# Nanobody substitutions against a Bacillus phage protein

The target is a phage protein from Bacillus, or possibly one domain of it: MTRKEQFMELMKMTAIKGMTVFYFGVKMKDFPQEELIVNHVDNLDKKLEYIDKTYNDDMKHASGMVEITSFGHSLDMTTMPDDVIYEFDEEN

The starting nanobody, numbered sequentially, is: QVQLVESGGGLVQAGASLRLSCAASGSISTGILSFMGWYRQAPGKQRELVAAIRLKNGATNYADSVKGRFTISRDRAKNMVYLQMNSLKPEDTAVYYCNFLNISSEYDIESWGQGTQVTVSS

Predicted complex (target, then binder):
């Protein structure tokens, strides 16, 4: 299962599991800190459509400047993720 | 929103140089997750990255096929991004598009220009 498939499978379950927030960590080229992007579930379909079109199977952005490195979902949009943070399985 | 207008394309012979310009208007965020870049699309091919620049710190990325020949640069005061294209080859023939991307917590902002044709004859 590709990284993109792992990401998409989990994210599509956000609303079904009653979660109101989804999030993903990004790393930028030449920047050591992961930045967390947090979104309300109302934006899920639109955000996933955009990510599907603009990130490759390794979850690297077409610009070569950004990579999605972690992901998850949560009940509360106002706090950092406190439930589950997933990292990609490297089974290839 | 951000509007982008490309200029500087044309017909040149192999080995020539061109400089593409991209004028940006509207509200441009220069936060950590803001980028501008150039992409190109040749007939019958997918749009591909040419060069990108991170607005916060000026870090760049280039497609392997253009490294050493093309240079992306930015004039922050004029909201301009440039692509200097040297040693042009027929393989560089394409429509060149300017792109702006801001990745945000609410939604991604992405804008594309109309494109400018670059044709390199052998």
């Amino acid at each position: 299962m590709t990284r993109k498939e792992q990401f998409m499978e989990l994210m599509k379950m956000t609303a079904i599991k009653g979660m109101t927030v989804f999030y993903f960590g990004v790393k930028m080229k030449d920047f050591p800190q992961e930045e967390l992007i947090v979104n309300h579930v109302d934006n899920l379909d639109k955000k996933l459509e955009y990510i599907d079109k603009t990130y490759n199977d390794d979850m690297k952005h077409a610009s070569g400047m950004v990579e999605i490195t972690s992901f998850g979902h949560s009940l509360d949009m106002t706090t950092m993720p406190d439930d589950v943070i997933y990292e990609f399985d490297e089974e290839n | 929103q951000v509007q982008l207008v490309e200029s500087g394309g044309g017909l040149v012979q192999a080995g020539a140089s061109l400089r593409l310009s991209c004028a940006a208007s509207g509200s441009i965020s220069t936060g950590i997750l803001s980028f501008m870049g150039w992409y190109r699309q040749a007939p019958g091919k997918q749009r591909e990255l040419v060069a990108a620049i991170r607005l916060k710190n000026g870090a760049t990325n280039y497609a392997d096929s253009v490294k050493g020949r093309f240079t992306i640069s930015r004039d922050r005061a004029k909201n301009m991004v440039y692509l200097q294209m040297n040693s042009l080859k027929p393989e560089d023939t394409a429509v060149y598009y300017c792109n702006f991307l801001n990745i945000s917590s609410e939604y991604d902002i992405e804008s594309w220009g109309q494109g400018t044709q670059v044709t390199v004859s052998s």

Every structure and outcome here is computed, so the verdicts reflect predicted interfaces rather than measured affinities.

## 1. A52E/Y107F

How does the starting nanobody fare with A52E in CDR2 and Y107F in CDR3?

Predicted binding is reduced. The candidate adds a charge and removes a hydroxyl, but neither design has a reliable pose, so contacts cannot explain why.

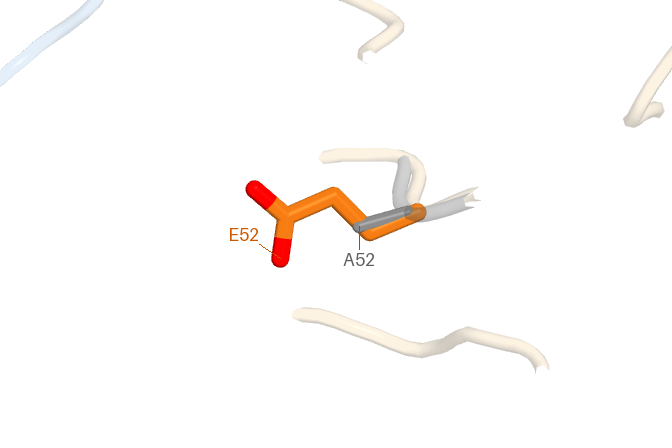
A52E, with the old binder overlaid on the new pose and no target residue near enough to draw; close-ups show old side chains gray, new ones orange and target residues blue. Here and below, any dashes link polar atoms that lie close in one sampled model; the discussion ignores those that don't recur across predictions.

## 2. F35T/R54K

What follows from F35T in CDR1 together with R54K in CDR2?

The pair is expected to hurt. An aromatic ring is lost and a positive charge kept, but with the pose still uncertain, neither substitution can be blamed.

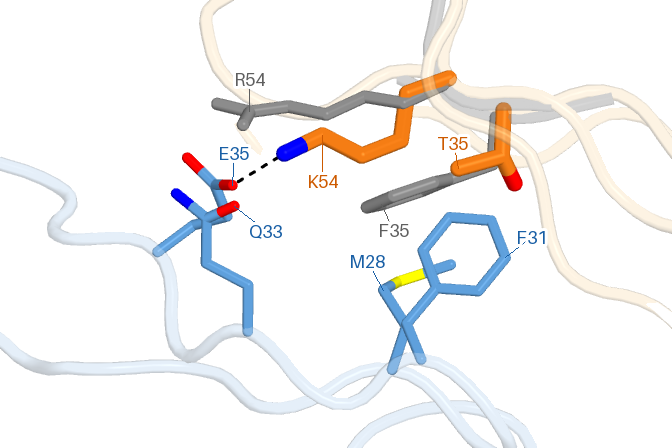
F35T/R54K near target Met28, Phe31, Gln33 and Glu35, with the old binder overlaid on the new pose.

## 3. I103V

What does shortening CDR3's Ile103 to valine do?

The candidate comes out behind in the prediction. It loses just a methyl group, and no dependable pose shows why that matters.

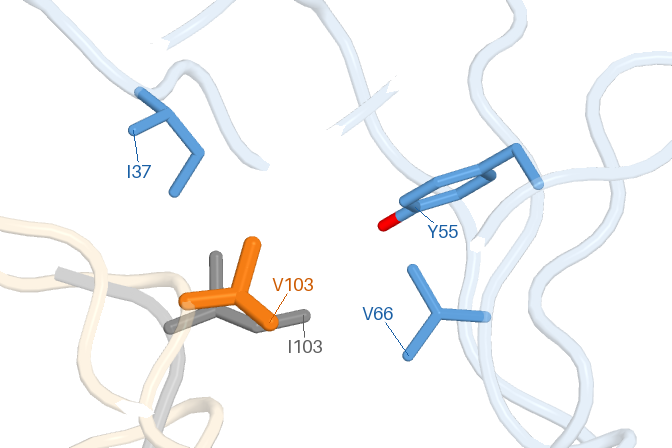
I103V with target Ile37, Tyr55 and Val66.

## 4. I103N

What about polar asparagine at the same position?

It too is predicted to impair binding. An amide replaces a hydrophobic side chain, but the placement remains too uncertain to interpret.

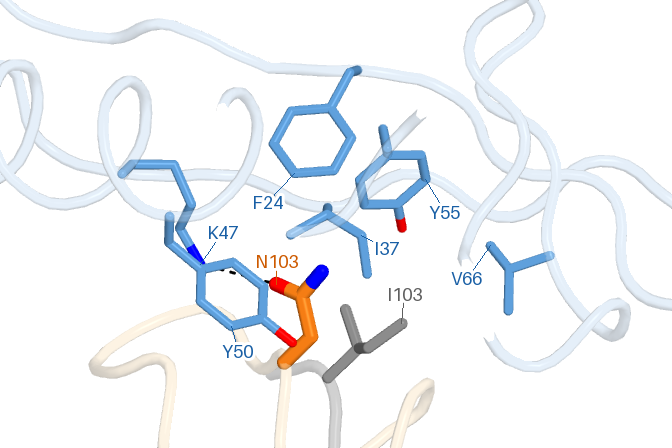
I103N among target residues including Ile37, Tyr55 and Val66.

## 5. E110L

How does exchanging CDR3's acidic Glu110 for leucine turn out?

The nanobody is less likely to bind, by the model. No trustworthy contacts explain this, so the starting sequence remains the best design so far.

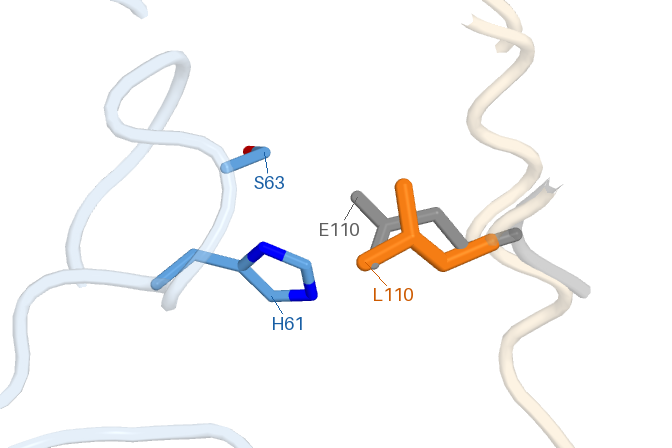
E110L near target His61 and Ser63, with the old binder overlaid on the new pose.

## 6. R54S

What happens when CDR2's Arg54 becomes serine?

Predicted binding is improved, and R54S is carried forward. A credible pose emerges, with Ser54 just grazing the target's Met28 and Met65. Since serine contributes so little contact, the benefit probably comes from removing a long, charged side chain beside these nonpolar residues.

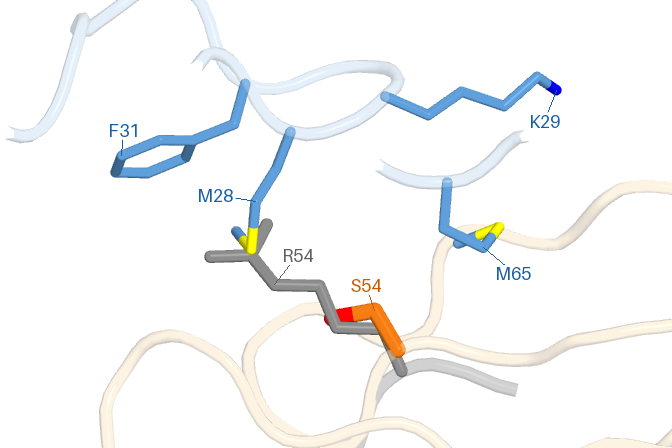
R54S with target Met28, Lys29, Phe31 and Met65.

## 7. N57M/N61T

How do these CDR2 substitutions compare with the best design so far?

They come out behind in the prediction, and the pose becomes uncertain. Binder Asn57 only brushed the target from Met28 to Phe31, while Asn61 lay against target Lys29 and Gly64 and hydrogen-bonded to the backbone of Ser63. Losing that bond may matter, but N61T is not tested alone.

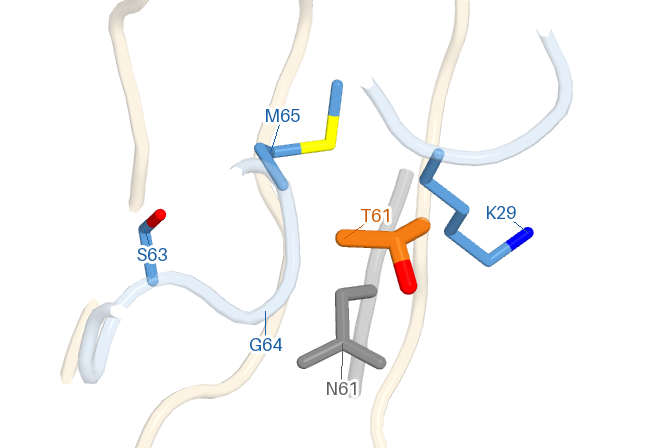
N61T with target Lys29, Ser63, Gly64 and Met65.

## 8. L101E/I103V/Y107N

What is the effect of changing these CDR3 residues together?

The combination is expected to help, and all three are kept. Where Leu101 merely rested against the target's Tyr50 and His61, Glu101 hydrogen-bonds to them, a good use of their polar groups. Val103 preserves contact with target Val66, while Asn107 touches target Lys46 more lightly than tyrosine did.

Elsewhere, binder Phe35 gains contact with target His61 and Ser63, and binder Asn57 bonds to the backbone of target Lys29. Glu101 is a plausible contributor, but the credit belongs to the set, especially as I103V alone fared worse earlier.

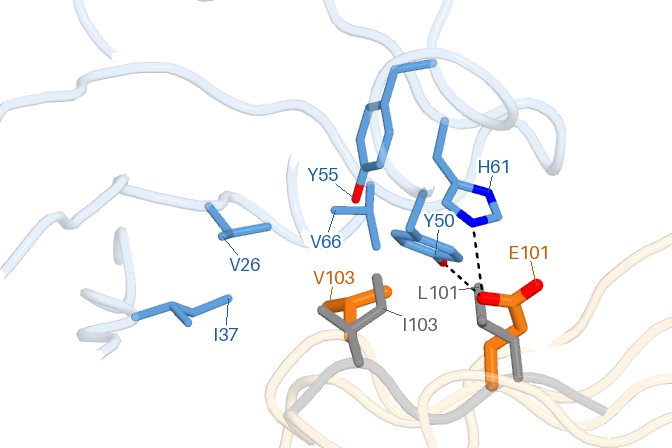
L101E/I103V among target residues including Ile37, Tyr50, His61 and Val66.

## 9. A52V

What does valine do in place of CDR2's Ala52?

Predicted binding is sharply reduced. Alanine sits against the target's Met65, and valine reaches Ser63 as well. The added contact does not explain the drop, though a branched side chain may crowd a tight spot.

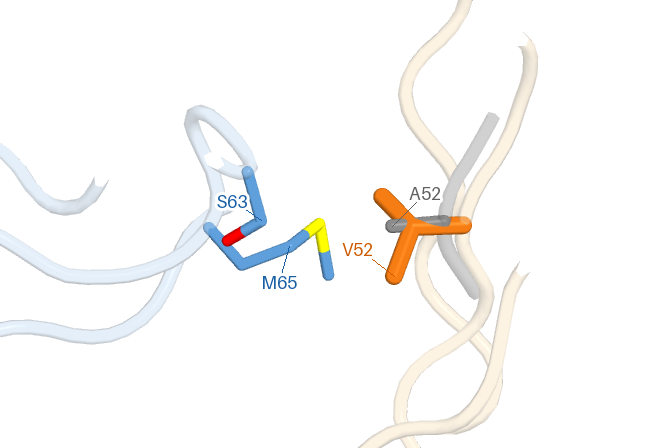
A52V with target Ser63 and Met65.

## 10. L33R

How does arginine compare with leucine at CDR1 position 33?

It comes out ahead in the prediction and is retained. Leucine lay against the target's Val26, Met28, Glu35 and Ile37. Arginine gives up Val26, keeps the others and forms a salt bridge with Glu35. Its long stem and charged tip seem suited to a nonpolar patch bordered by an acid. Binder Lys56 also gains a salt bridge to that glutamate, while binder Ile32 loses contact with it.

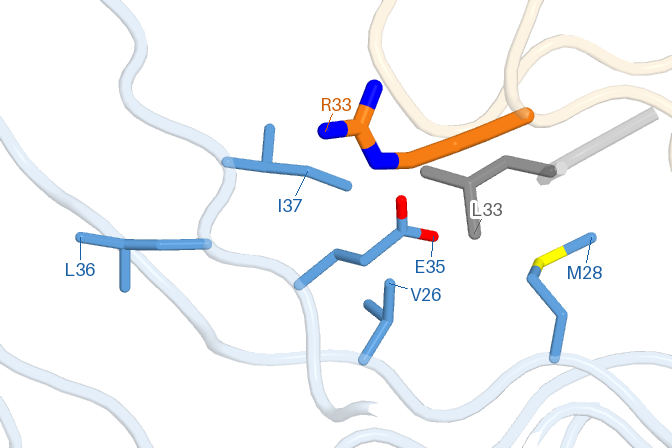
L33R with target Val26, Met28, Glu35, Leu36 and Ile37.

## 11. A52W/I53F

What comes of placing two aromatic residues in CDR2?

The candidate is far less likely to bind, by the model, and has no dependable pose. Binder Ala52 fitted against target Met65, which Ile53 only skimmed. Crowding by tryptophan would agree with the A52V result, although phenylalanine may contribute.

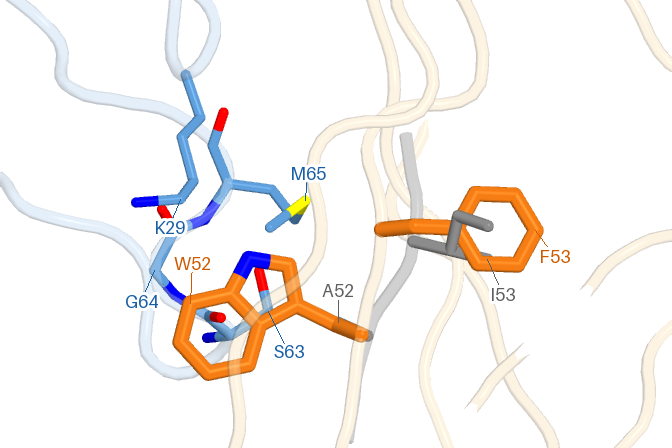
A52W/I53F overlaid on the earlier design's pose, near target Lys29, Ser63, Gly64 and Met65.

## 12. N102R/V103I

How does CDR3 respond to arginine at 102 and a return to isoleucine at 103?

Predicted binding is reduced. Asn102 had no consistent partner, and arginine hardly reaches the target's Glu91. Val103 contacted target Ile37 and bonded through its backbone to Lys47, whereas isoleucine rests on target Val66.

Binder Ser104 trades its backbone bond with target Asn39 for one with Lys47, and binder Glu101 and Glu106 lose packing against target Tyr50 and Asn39, respectively. This apparent loop shift may outweigh a new salt bridge between binder Arg33 and target Glu87.

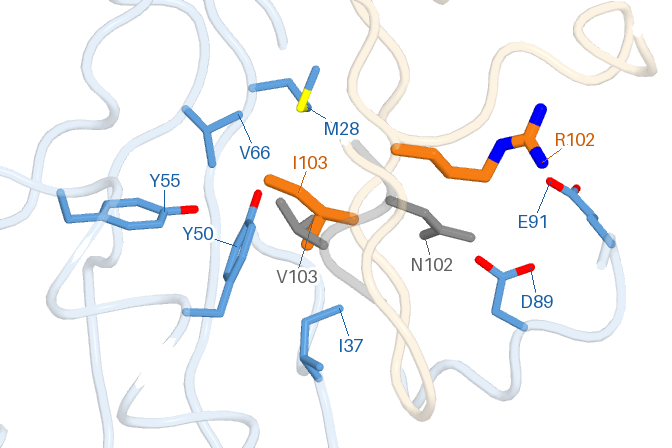
N102R/V103I among target residues including Ile37, Val66 and Glu91.

## 13. R33L/S54E

What if leucine returns to CDR1 position 33 while CDR2's Ser54 becomes glutamate?

This is predicted to impair binding. Leucine regains the target's Val26, but target Glu35 loses its salt bridges to binder residues 33 and 56, and binder Asn57 loses its bond to the backbone of target Lys29. Glu54 presses on target Met28, which serine only grazed. Undoing L33R probably costs something, and a charge beside methionine may add to it.

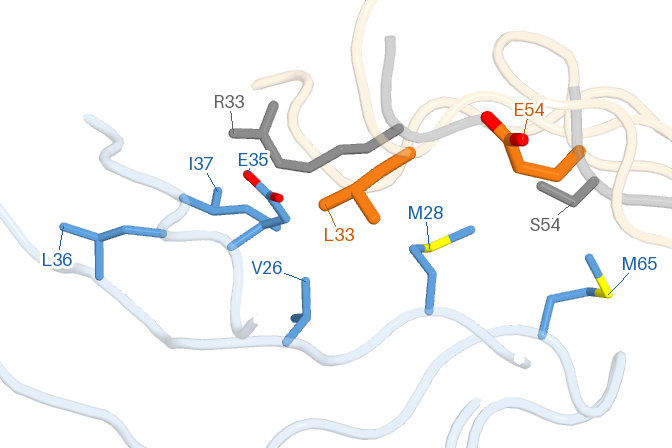
R33L/S54E among target residues including Met28, Glu35 and Met65.

## 14. E101R

What does reversing the charge at CDR3 position 101 do?

It is expected to hurt badly, and the pose is no longer reliable. Glu101 hydrogen-bonded to the target's Tyr50 and His61. Arginine is longer and donates hydrogen bonds rather than accepting them, so it probably cannot fill that role.

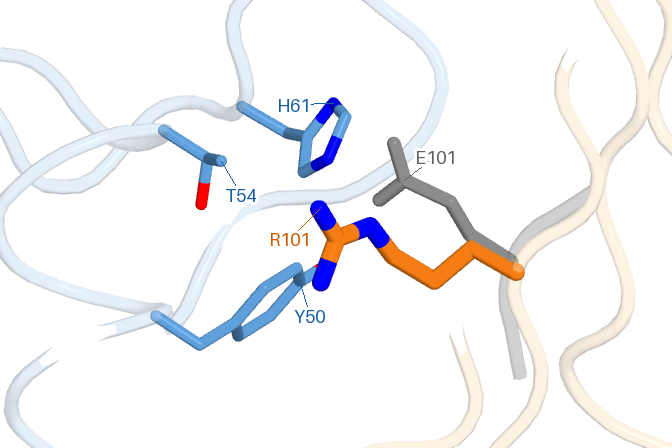
E101R overlaid on the earlier design's pose, near target Tyr50, Thr54 and His61.

## 15. K56G/T60R

How does the nanobody fare with glycine at 56 and arginine at 60 in CDR2?

Predicted binding is improved, and both substitutions stay. Lys56 lay against the target's Met28 and Phe31 and paired with Glu35, whereas glycine makes no lasting contact. Arg60, like threonine before it, only brushes target Lys29, and no longer reaches Met65.

Binder Ile32 now settles against target Met28, Phe31 and Glu35. Removing lysine may make room for this hydrophobic packing, though the two substitutions are not tested separately.

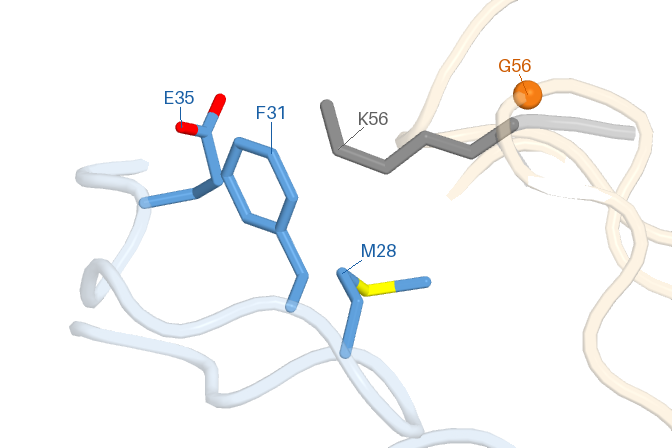
K56G with target Met28, Phe31 and Glu35.

## 16. F35Q/N57K/A59V

What results from F35Q in CDR1 combined with N57K/A59V in CDR2?

The candidate falls far behind in the prediction, with no credible pose. Binder Phe35 covered the target's Met28, His61, Ser63, Met65 and Val66. Binder Asn57 bonded to the backbone of target Lys29 and Asp30, and Ala59 nestled against the same residues. Glutamine seems a poor replacement on that largely nonpolar patch, but any of these changes could matter.

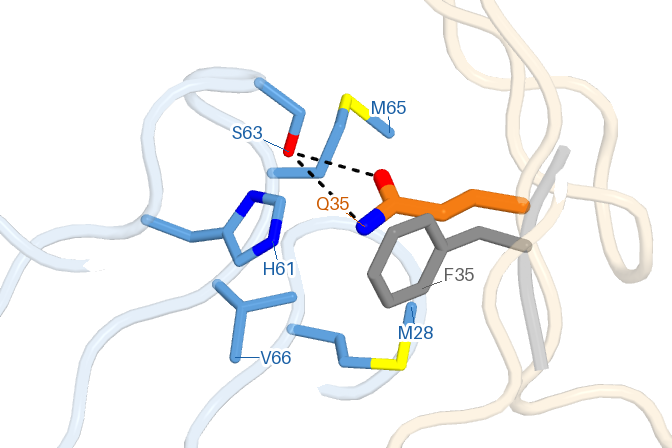
F35Q with target Met28, His61, Ser63, Met65 and Val66.

## 17. F35H/N57W

What about histidine at CDR1 position 35 with tryptophan at CDR2 position 57?

Predicted binding is greatly reduced. His35 hydrogen-bonds to the target's Ser63 and still meets Met65, but loses Met28, His61 and Val66. Trp57 lies against target Met28 and Phe31, keeping the bond to the backbone of Lys29 but not Asp30.

Binder Glu101 and Arg33 also lose their bonds to target His61 and the Leu36 backbone, respectively. New CDR3 backbone bonds to target Asn39 and Asn43 apparently do not compensate.

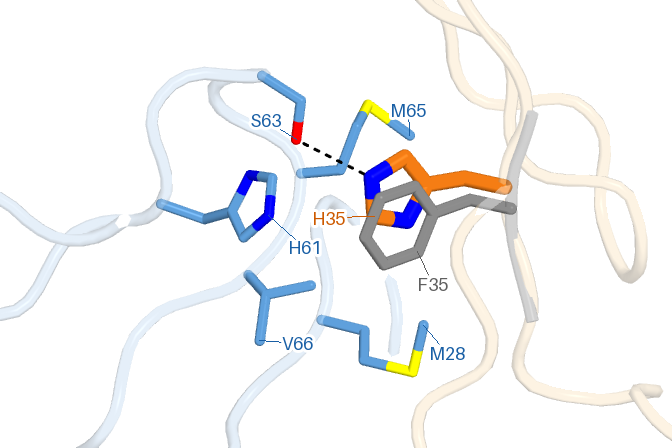
F35H with target Met28, His61, Ser63, Met65 and Val66.

## 18. I53N

What does asparagine do in place of CDR2's Ile53?

Predicted binding is essentially unchanged, and isoleucine stays. Either residue only skims the target's Met65, which may explain why polarity matters little here.

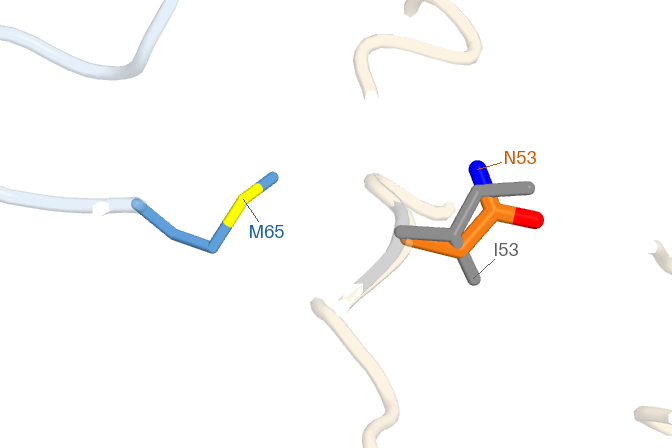
I53N with target Met65.

## What the predictions favor

The best design overall comes from candidate 15 and carries L33R/R54S/K56G/T60R/L101E/I103V/Y107N. It has a confidently modelled interface and is far ahead of the start in the prediction.

Its sequence is: QVQLVESGGGLVQAGASLRLSCAASGSISTGIRSFMGWYRQAPGKQRELVAAISLGNGARNYADSVKGRFTISRDRAKNMVYLQMNSLKPEDTAVYYCNFENVSSENDIESWGQGTQVTVSS

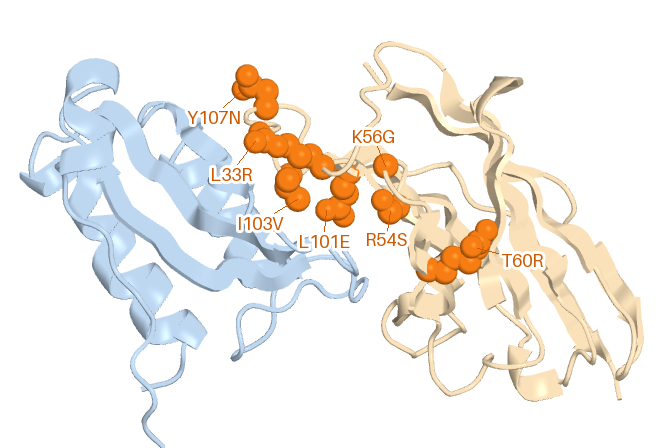
The final complex, with the target pale blue, the binder pale orange and side chains that differ from the start as orange spheres.

The predictions favor hydrophobic cover for the target's Met28, Phe31, Ile37, Met65 and Val66, supplied by binder Ile32, Phe35 and Val103. Beside that patch, they favor arginine at binder position 33 for target Glu35, and an acceptor such as glutamate at 101 for target Tyr50 and His61.

CDR2 does best with small residues at 52, 54 and 56, while its Asn57 and Asn61 bond to the target's backbone. In CDR3, Glu106 bonds to target His40 and Asn43. Along the target's helix, binder Asn107 bonds to Lys46, binder Ile109 lies against Lys46, Lys47 and Tyr50, and binder Glu110 pairs with Lys53. These roles come mainly from the final model rather than isolated tests.

The predictions argue against enlarging binder Ala52 or placing arginine at 54 or 101. Replacing Phe35 or Asn57 also looks risky, although those changes always come with others.